The target is a glycosyl transferase family 28 C-terminal domain-containing protein from an unclassified Colwellia.

Target sequence: MKIFTTVGNTRFDALFKEVDRIARGKNWNMTYQISDGSYIPDSGSYFRFTDNIDDCYENADVVITHGGAGTIFKLLKLRKKIIVILNSCRLDPHQAEIVNYINENSYGLACFELNQLEKLLHQVSEFSPRIYKDTPFLKAKEIVKILDII

Starting minibinder sequence: GKMLRYARAWAEEVNKGGLNYIDLSFDFPDLPSDRLKEIVKIARKRLKGATTEEEIKEAFVNMIVDAMPVLLGRELSPEERERIRKKAERELAQ

The two are predicted to dock like this:
């Protein structure tokens, strides 16, 4: 199982410590995008930033992310299995609402506390995410484009 | 046409209580959540109860005109509002 953990531009050492701890002794292929974090995972390869994050998404079986709506949407369009992490160090009600939305609709697995992550990683191989395509009927961006407003 | 199908889909979603601002955030990922939530409130207010084709067309045009200042982050002049209204009405007539 190929697992990609990514945090965009956010420093989130606690996440990488926990994923690295869980991955030790597993035969998982781990890749870590750690941003400017100080913790260096030893259970796989790591990098800080890339111009080609999409290759990392394409190559992964599972993506672990705390990313915002844009990152999550991109992963859902790629039909990736995702584990979405609530970052308790960033008090943003919007992030919590996104994590709840993903969980309630079974688009991915939600991790509200890092101590749940090990259980979620053991469950993810059997998880069948709902495909996120049914809301394209709203077509909000296309409506705006047709009306030539932006 | 295409615009009327979108207007019907929006009205149906509003009338069944299913519209979520997070669905809009996927189309507009850089827009602040407070503005997306306000757009949803406008859509609910305008589209709730619209069921006939003529009701849906009128409600959808009013929703577009009311939502555009929120989407753009600025007020619209009367000329801009009228231009948008006429464009939306023309697209719905197809």
């Amino acid at each position: 199982m190929k697992i990609f953990t990514t945090v965009g531009n956010t420093r989130f050492d606690a996440l990488f410590k926990e994923v690295d701890r869980i991955a030790r002794g597993k035969n998982w292929n781990m890749t870590y995008q750690i941003s400017d974090g100080s913790y260096i995972p030893d259970s796989g390869s790591y990098f800080r930033f890339t111009d080609n994050i999409d290759d990392c998404y394409e190559n992964a079986d599972v993506v672990i992310t705390h990313g915002g709506a844009g990152t999550i949407f991109k992963l859902l369009k790629l039909r990736k299995k995702i584990i979405v992490i609530l970052n308790s160090c960033r008090l943003d009600p919007h992030q919590a609402e996104i994590v709840n939305y993903i969980n309630e609709n079974s688009y991915g697995l939600a991790c509200f506390e890092l101590n749940q992550l090990e259980k979620l990683l053991h469950q993810v191989s059997e998880f069948s995410p709902r495909i996120y395509k049914d809301t394209p009927f709203l077509k909000a961006k296309e409506i705006v484009k047709i009306l030539d407003i932006i | 046409g295409k615009m009327l199908r979108y207007a019907r889909a929006w009205a149906e979603e509003v009338n069944k209580g299913g519209l979520n601002y997070i669905d809009l955030s996927f189309d507009f990922p850089d827009l602040p959540s407070d503005r997306l939530k306000e757009i949803v409130k406008i859509a609910r207010k305008r589209l709730k109860g619209a069921t006939t084709e003529e009701e849906i067309k009128e409600a959808f045009v009013n929703m577009i005109v009311d939502a555009m200042p929120v989407l753009l982050g600025r007020e619209l002049s009367p000329e801009e509002r009228e231009r948008i209204r006429k464009k939306a009405e023309r697209e719905l007539a197809q």

All structures and binding outcomes described here are computed predictions rather than measurements.

The first mutant changes the binder's D to R at position 23 and F to V at position 28, and the predicted call is far worse. In the starting design, binder D23, on helix 2, hydrogen-bonds to target Y101 and Y132, while binder loop residue F28 rests against target A140 and K141. The mutant cannot be placed reliably, perhaps because of the reversed charge or the smaller loop side chain.

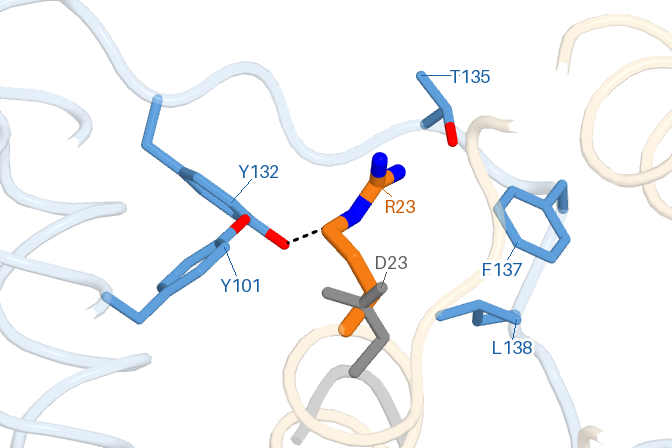
D to R at binder position 23 is shown near target Y101, Y132 and L138, with the old side chain gray, the new one orange and target residues blue. In every panel, a dashed line is a polar contact in that particular model; the text follows the consensus of the predictions, so the two can differ.

Changing Y to H at position 21 and F to V at position 26 seems to hurt predicted binding severely. On helix 2, binder Y21 hydrogen-bonds to target H94 and E97, and binder F26 nestles among target F73, L76, Y101 and Y132. Shorter side chains may not reach these partners, though no dependable bound structure emerges.

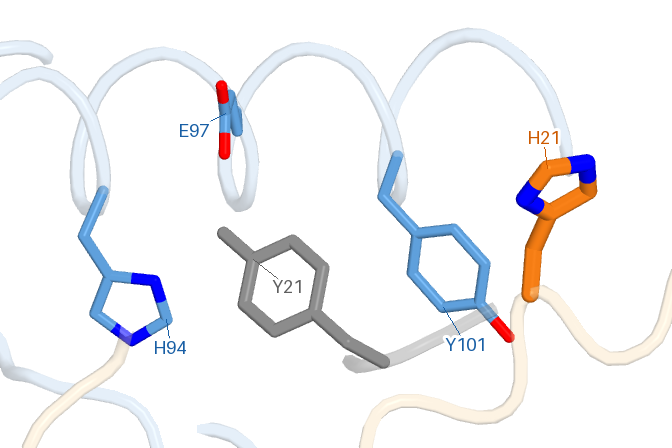
Y to H at binder position 21 is overlaid on the earlier pose, beside target H94, E97 and Y101.

Following Y to W at position 21 and K to R at position 37, the complex shows impaired predicted binding. Binder R37, on helix 3, preserves the salt bridge to target E97. Binder W21 still touches target E97 but loses both hydrogen bonds and the contact with target H94, a plausible cost of replacing the tyrosine.

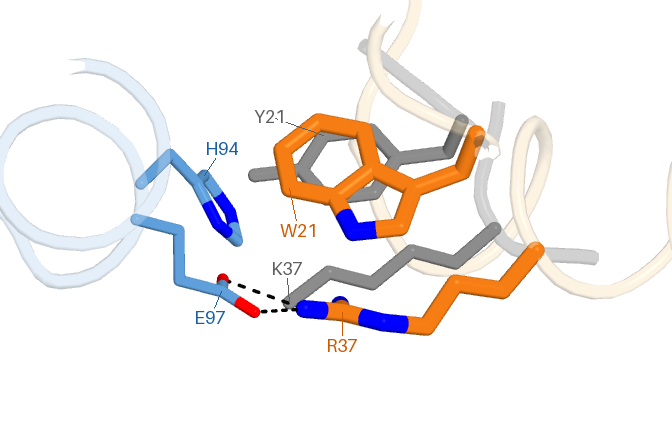
Y to W at binder position 21 and K to R at 37 appear with target H94 and E97.

In terms of predicted binding, F to L at position 26 with P to E at position 29 is a step backward from the working design. Of phenylalanine's four partners, leucine keeps only target F73, suggesting an underfilled pocket. The loop proline only grazes target G70, and glutamate finds no lasting partner.

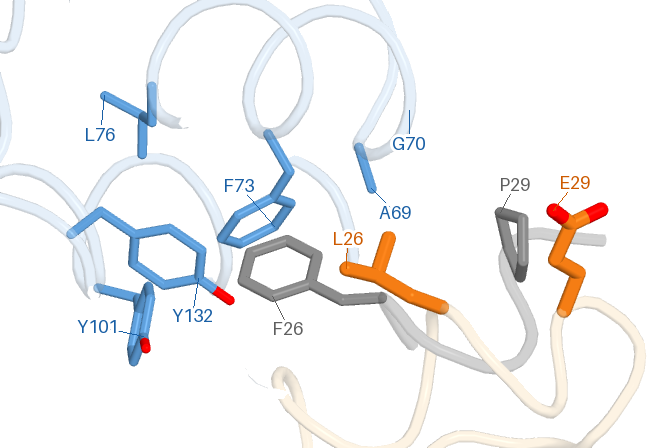
F to L at binder position 26 and P to E at 29 appear with target G70, F73, L76, Y101 and Y132.

Here L to F at position 19, F to M at position 26 and K to A at position 87 sharply lower predicted binding. Besides altering the pocket residue, they replace a loop contact with target L138 and a helix 5 contact with target L147. Without a trustworthy complex, the loss cannot be traced further.

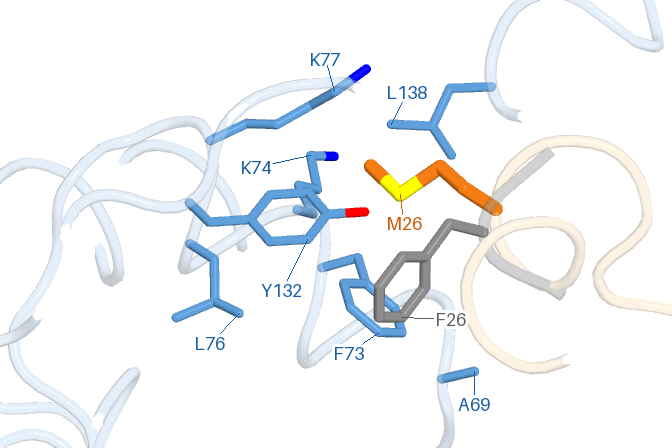
F to M at binder position 26 is shown among target F73, L76, K77 and Y132.

For N to R at position 20 with K to R at position 87, the computed call is far worse. Binder loop residue N20 originally lies against target Y101, and binder K87 against target L147. Bulky guanidinium groups may fit these surfaces poorly, but the mutant's placement is too uncertain to tell.

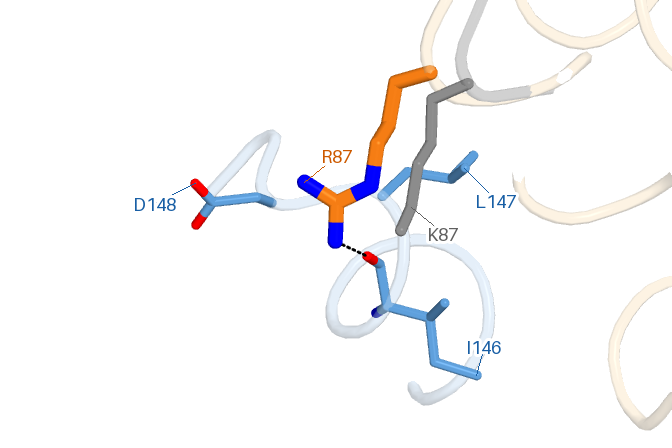
K to R at binder position 87 is shown beside target I146, L147 and D148.

Changing F to L at position 26 and F to I at position 28 seems to hurt modelled binding greatly. The binder gives up rings at the target's F73 pocket and at target A140 and K141, and no convincing bound arrangement remains. Hydrophobicity alone is apparently insufficient for this pair.

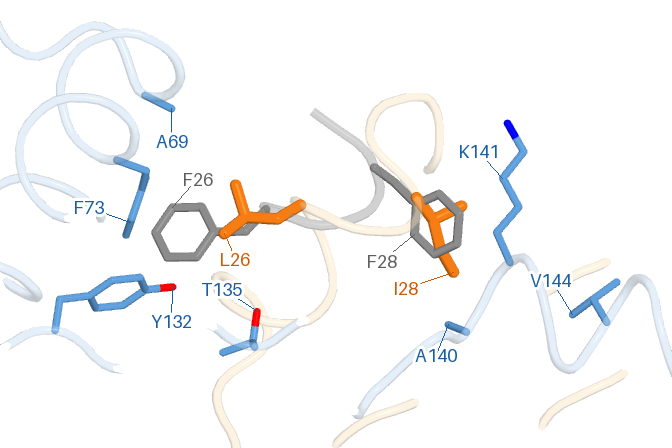
F to L at binder position 26 and F to I at 28 appear with target F73, Y132, A140 and K141.

Following F to M at position 26 and L to G at position 71, predicted binding is impaired. Methionine keeps target F73 and Y132 and adds K77, but loses L76 and Y101. Glycine removes binder helix 4's contact with target V144 and may loosen that helix, although binder F28 now reaches V144.

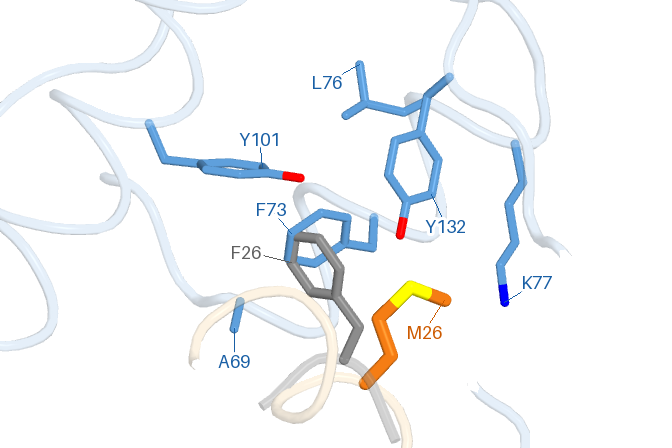
F to M at binder position 26 is drawn with target F73, L76, K77, Y101 and Y132.

In predicted binding, Y to Q at position 6 with F to N at position 26 is a large step backward. Binder Y6, on helix 1, lies across target K139, E142 and I143 and hydrogen-bonds to E142. No reliable complex is obtained, plausibly because two aromatic anchors become smaller polar amides.

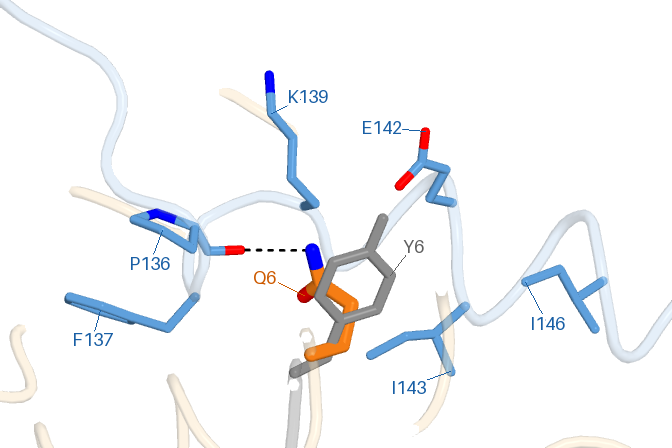
Y to Q at binder position 6 is shown near target K139, E142 and I143.

Here D to A at position 27 and A to V at position 88 raise predicted binding, and both enter the working design. On helix 2, alanine trades contacts with target A140 and K141, including a backbone hydrogen bond, for packing against target L138. On helix 5, valine firms up a marginal contact with target L147. Binder A9 and W10 also shift onto target P136. Better nonpolar fit may explain the gain, but neither mutation is tested alone.

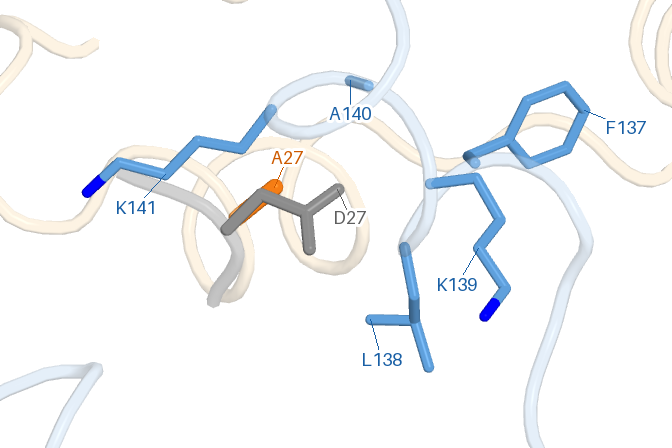
D to A at binder position 27 is shown beside target L138, A140 and K141.

For I to R at position 64, K to Y at position 87 and V to I at position 88, the predicted call is far worse. The binder shifts on the target. Position 64, on helix 4, leaves the edge of target I143 and L147 to form a salt bridge with target E142, while positions 87 and 88 both lose target L147. Binder K2 loses its own bridge to E142, and binder M3 loses target I143 and I146. A charge in this nonpolar region may drive the rearrangement.

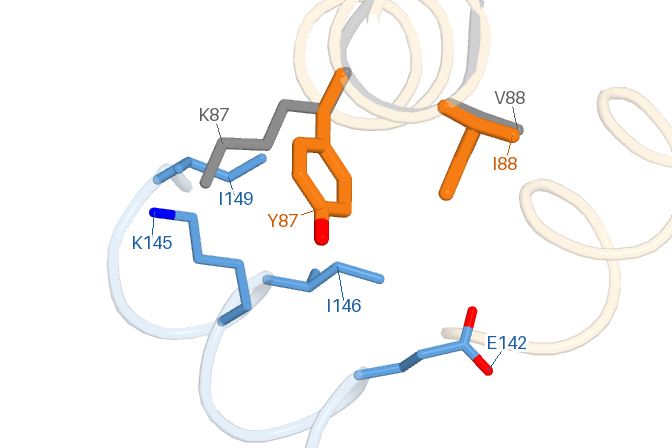
K to Y at binder position 87 and V to I at 88 appear near target E142, K145, I146 and I149, with the old binder overlaid on the new pose.

Changing E to A at position 13 and E to D at position 91 seems to hurt predicted binding. On helix 1, alanine keeps target P136 but loses F137, as does neighbouring binder V14. On helix 5, aspartate only brushes target I146, against which glutamate packs. The glutamates may matter for their reach.

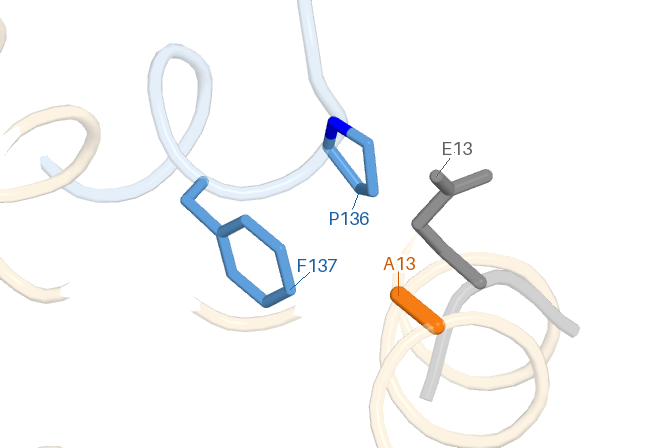
E to A at binder position 13 is shown with target P136 and F137.

Following L to M at position 19, Y to E at position 21 and I to V at position 22, the complex shows improved predicted binding, and all three are carried forward. Methionine retains leucine's current partner, target F137. On helix 2, valine keeps target I98 and Y101 and adds E97, while binder D23 gains packing against target Y101. Glutamate, however, loses target H94 and the hydrogen bond to target E97, and brings a like charge near the latter, so the contacts explain the gain only partly.

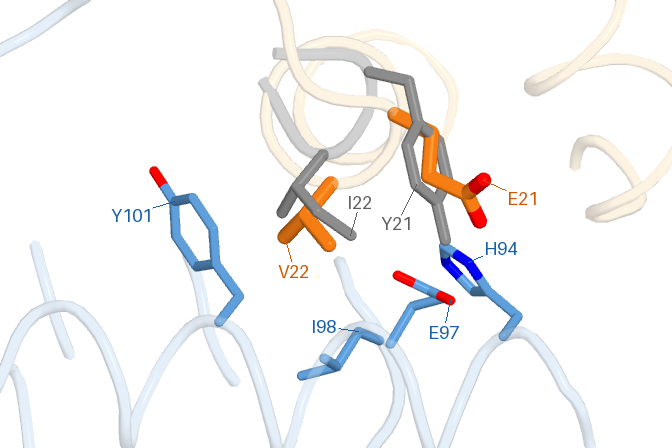
I to V at binder position 22 and Y to E at 21 appear with target H94, E97, I98 and Y101.

In terms of predicted binding, M to R at position 68 with K to R at position 87 falls far behind the working design. The arginines, on helices 4 and 5, keep target I149 and L147 respectively and add backbone hydrogen bonds. Binder helix 2 nevertheless loses contacts with target H94, E97 and Y101. Holding guanidinium groups against nonpolar side chains may cost more than the new bonds return.

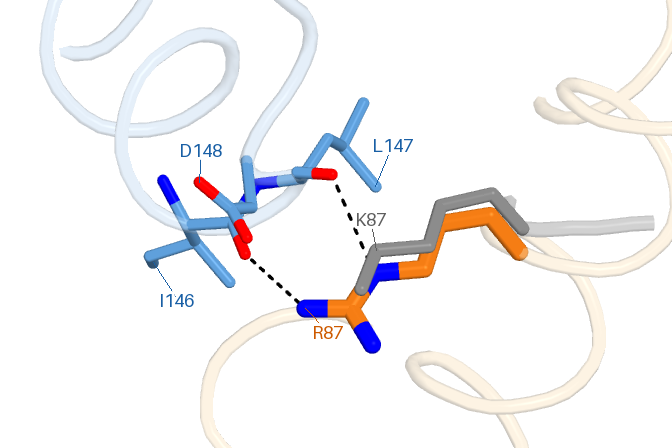
K to R at binder position 87 is drawn with target I146, L147 and D148.

Here A to E at position 9, W to F at position 10 and E to Y at position 21 lower predicted binding. Tyrosine restores hydrogen bonds to target H94 and E97, and both helix 1 replacements keep their packing partners. Phenylalanine, however, cannot donate tryptophan's hydrogen bond to the target P136 backbone, and binder E13 and V14 lose target F137. These losses may outweigh the restored bonds.

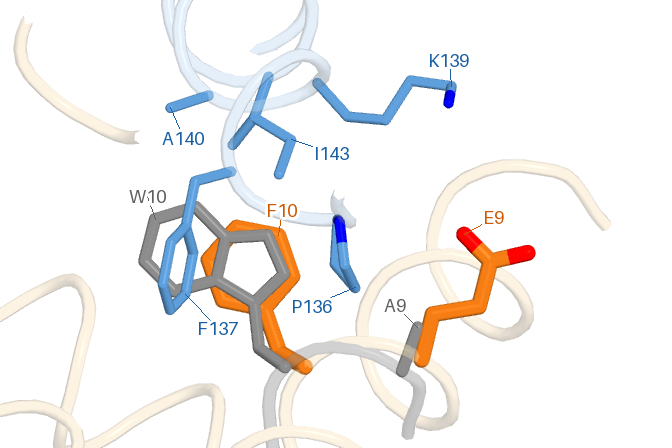
W to F at binder position 10 and A to E at 9 appear with target P136, F137, A140 and I143.

For Y to D at position 6, V to W at position 22 and I to F at position 64, the computed call is far worse. No credible binding mode is found. Aspartate may repel target E142, tyrosine's hydrogen-bond partner, while tryptophan may crowd valine's site at target I98 and Y101. Phenylalanine adds bulk near target I143 and L147.

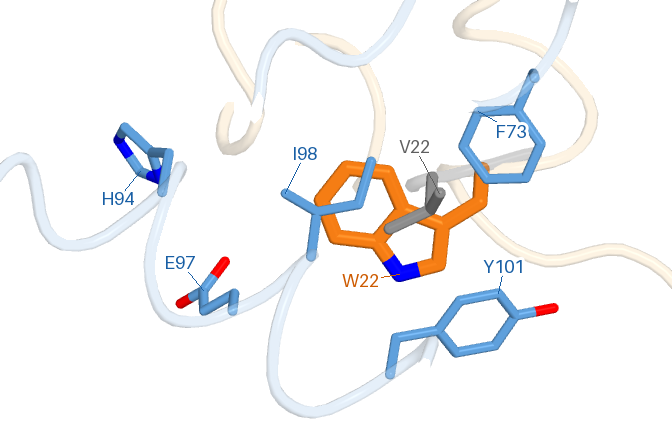
V to W at binder position 22 is shown among target E97, I98 and Y101.

Changing E to V at position 21, S to T at position 33 and F to Y at position 60 seems to do little to predicted binding, and the working design stands. Valine removes the like charge near target E97, and threonine, on helix 3, adds a hydrogen bond to target H94. These gains may be offset as tyrosine, on helix 4, loosens contact with target I143 and binder D23 stops packing against target Y101.

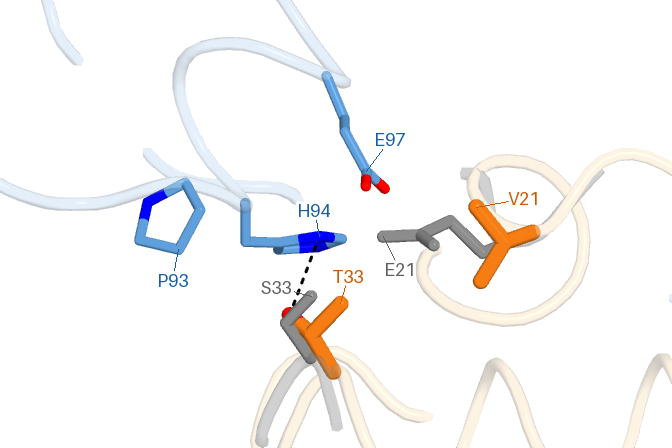
E to V at binder position 21 and S to T at 33 appear with target P93, H94 and E97.

The best design thus carries M19, E21, V22, A27 and V88. It is predicted to bind far better than the start, with a confidently modelled interface.

Final sequence: GKMLRYARAWAEEVNKGGMNEVDLSFAFPDLPSDRLKEIVKIARKRLKGATTEEEIKEAFVNMIVDAMPVLLGRELSPEERERIRKKVERELAQ

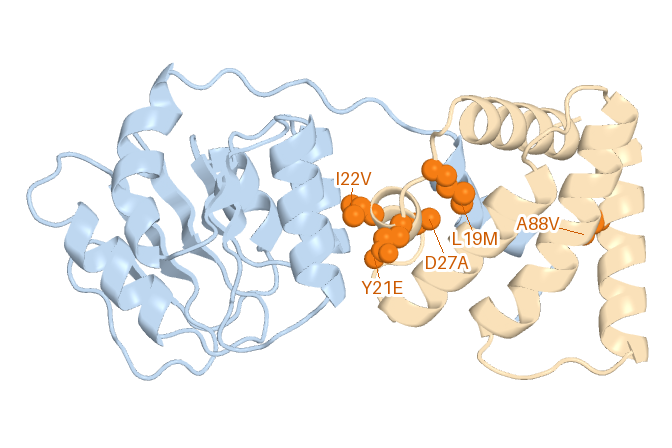
The final complex shows the target in pale blue, the binder in pale orange and side chains that differ from the start as orange spheres.

The predictions favor a largely nonpolar interface with aromatic anchors, although mutations always come in groups, so individual roles remain inferences. Binder F26 fills the target pocket around F73, L76, Y101 and Y132, and every mutant replacing it fares worse. Binder Y6 and W10 pair ring packing with hydrogen bonds to target E142 and the P136 backbone, while binder F28 covers target A140 and K141.

Around these anchors, the predictions favor small nonpolar side chains at binder positions 22, 27 and 88, aspartate at 23 to bond with target Y101, and enough length at 13, 19 and 91 to reach target F137 or I146. Binder position 21 appears more permissive. They disfavor shrinking the aromatic anchors, adding bulk at binder position 22, replacing binder K87, and placing arginine against the target's nonpolar I143, L147 and I149, even where it gains a polar bond.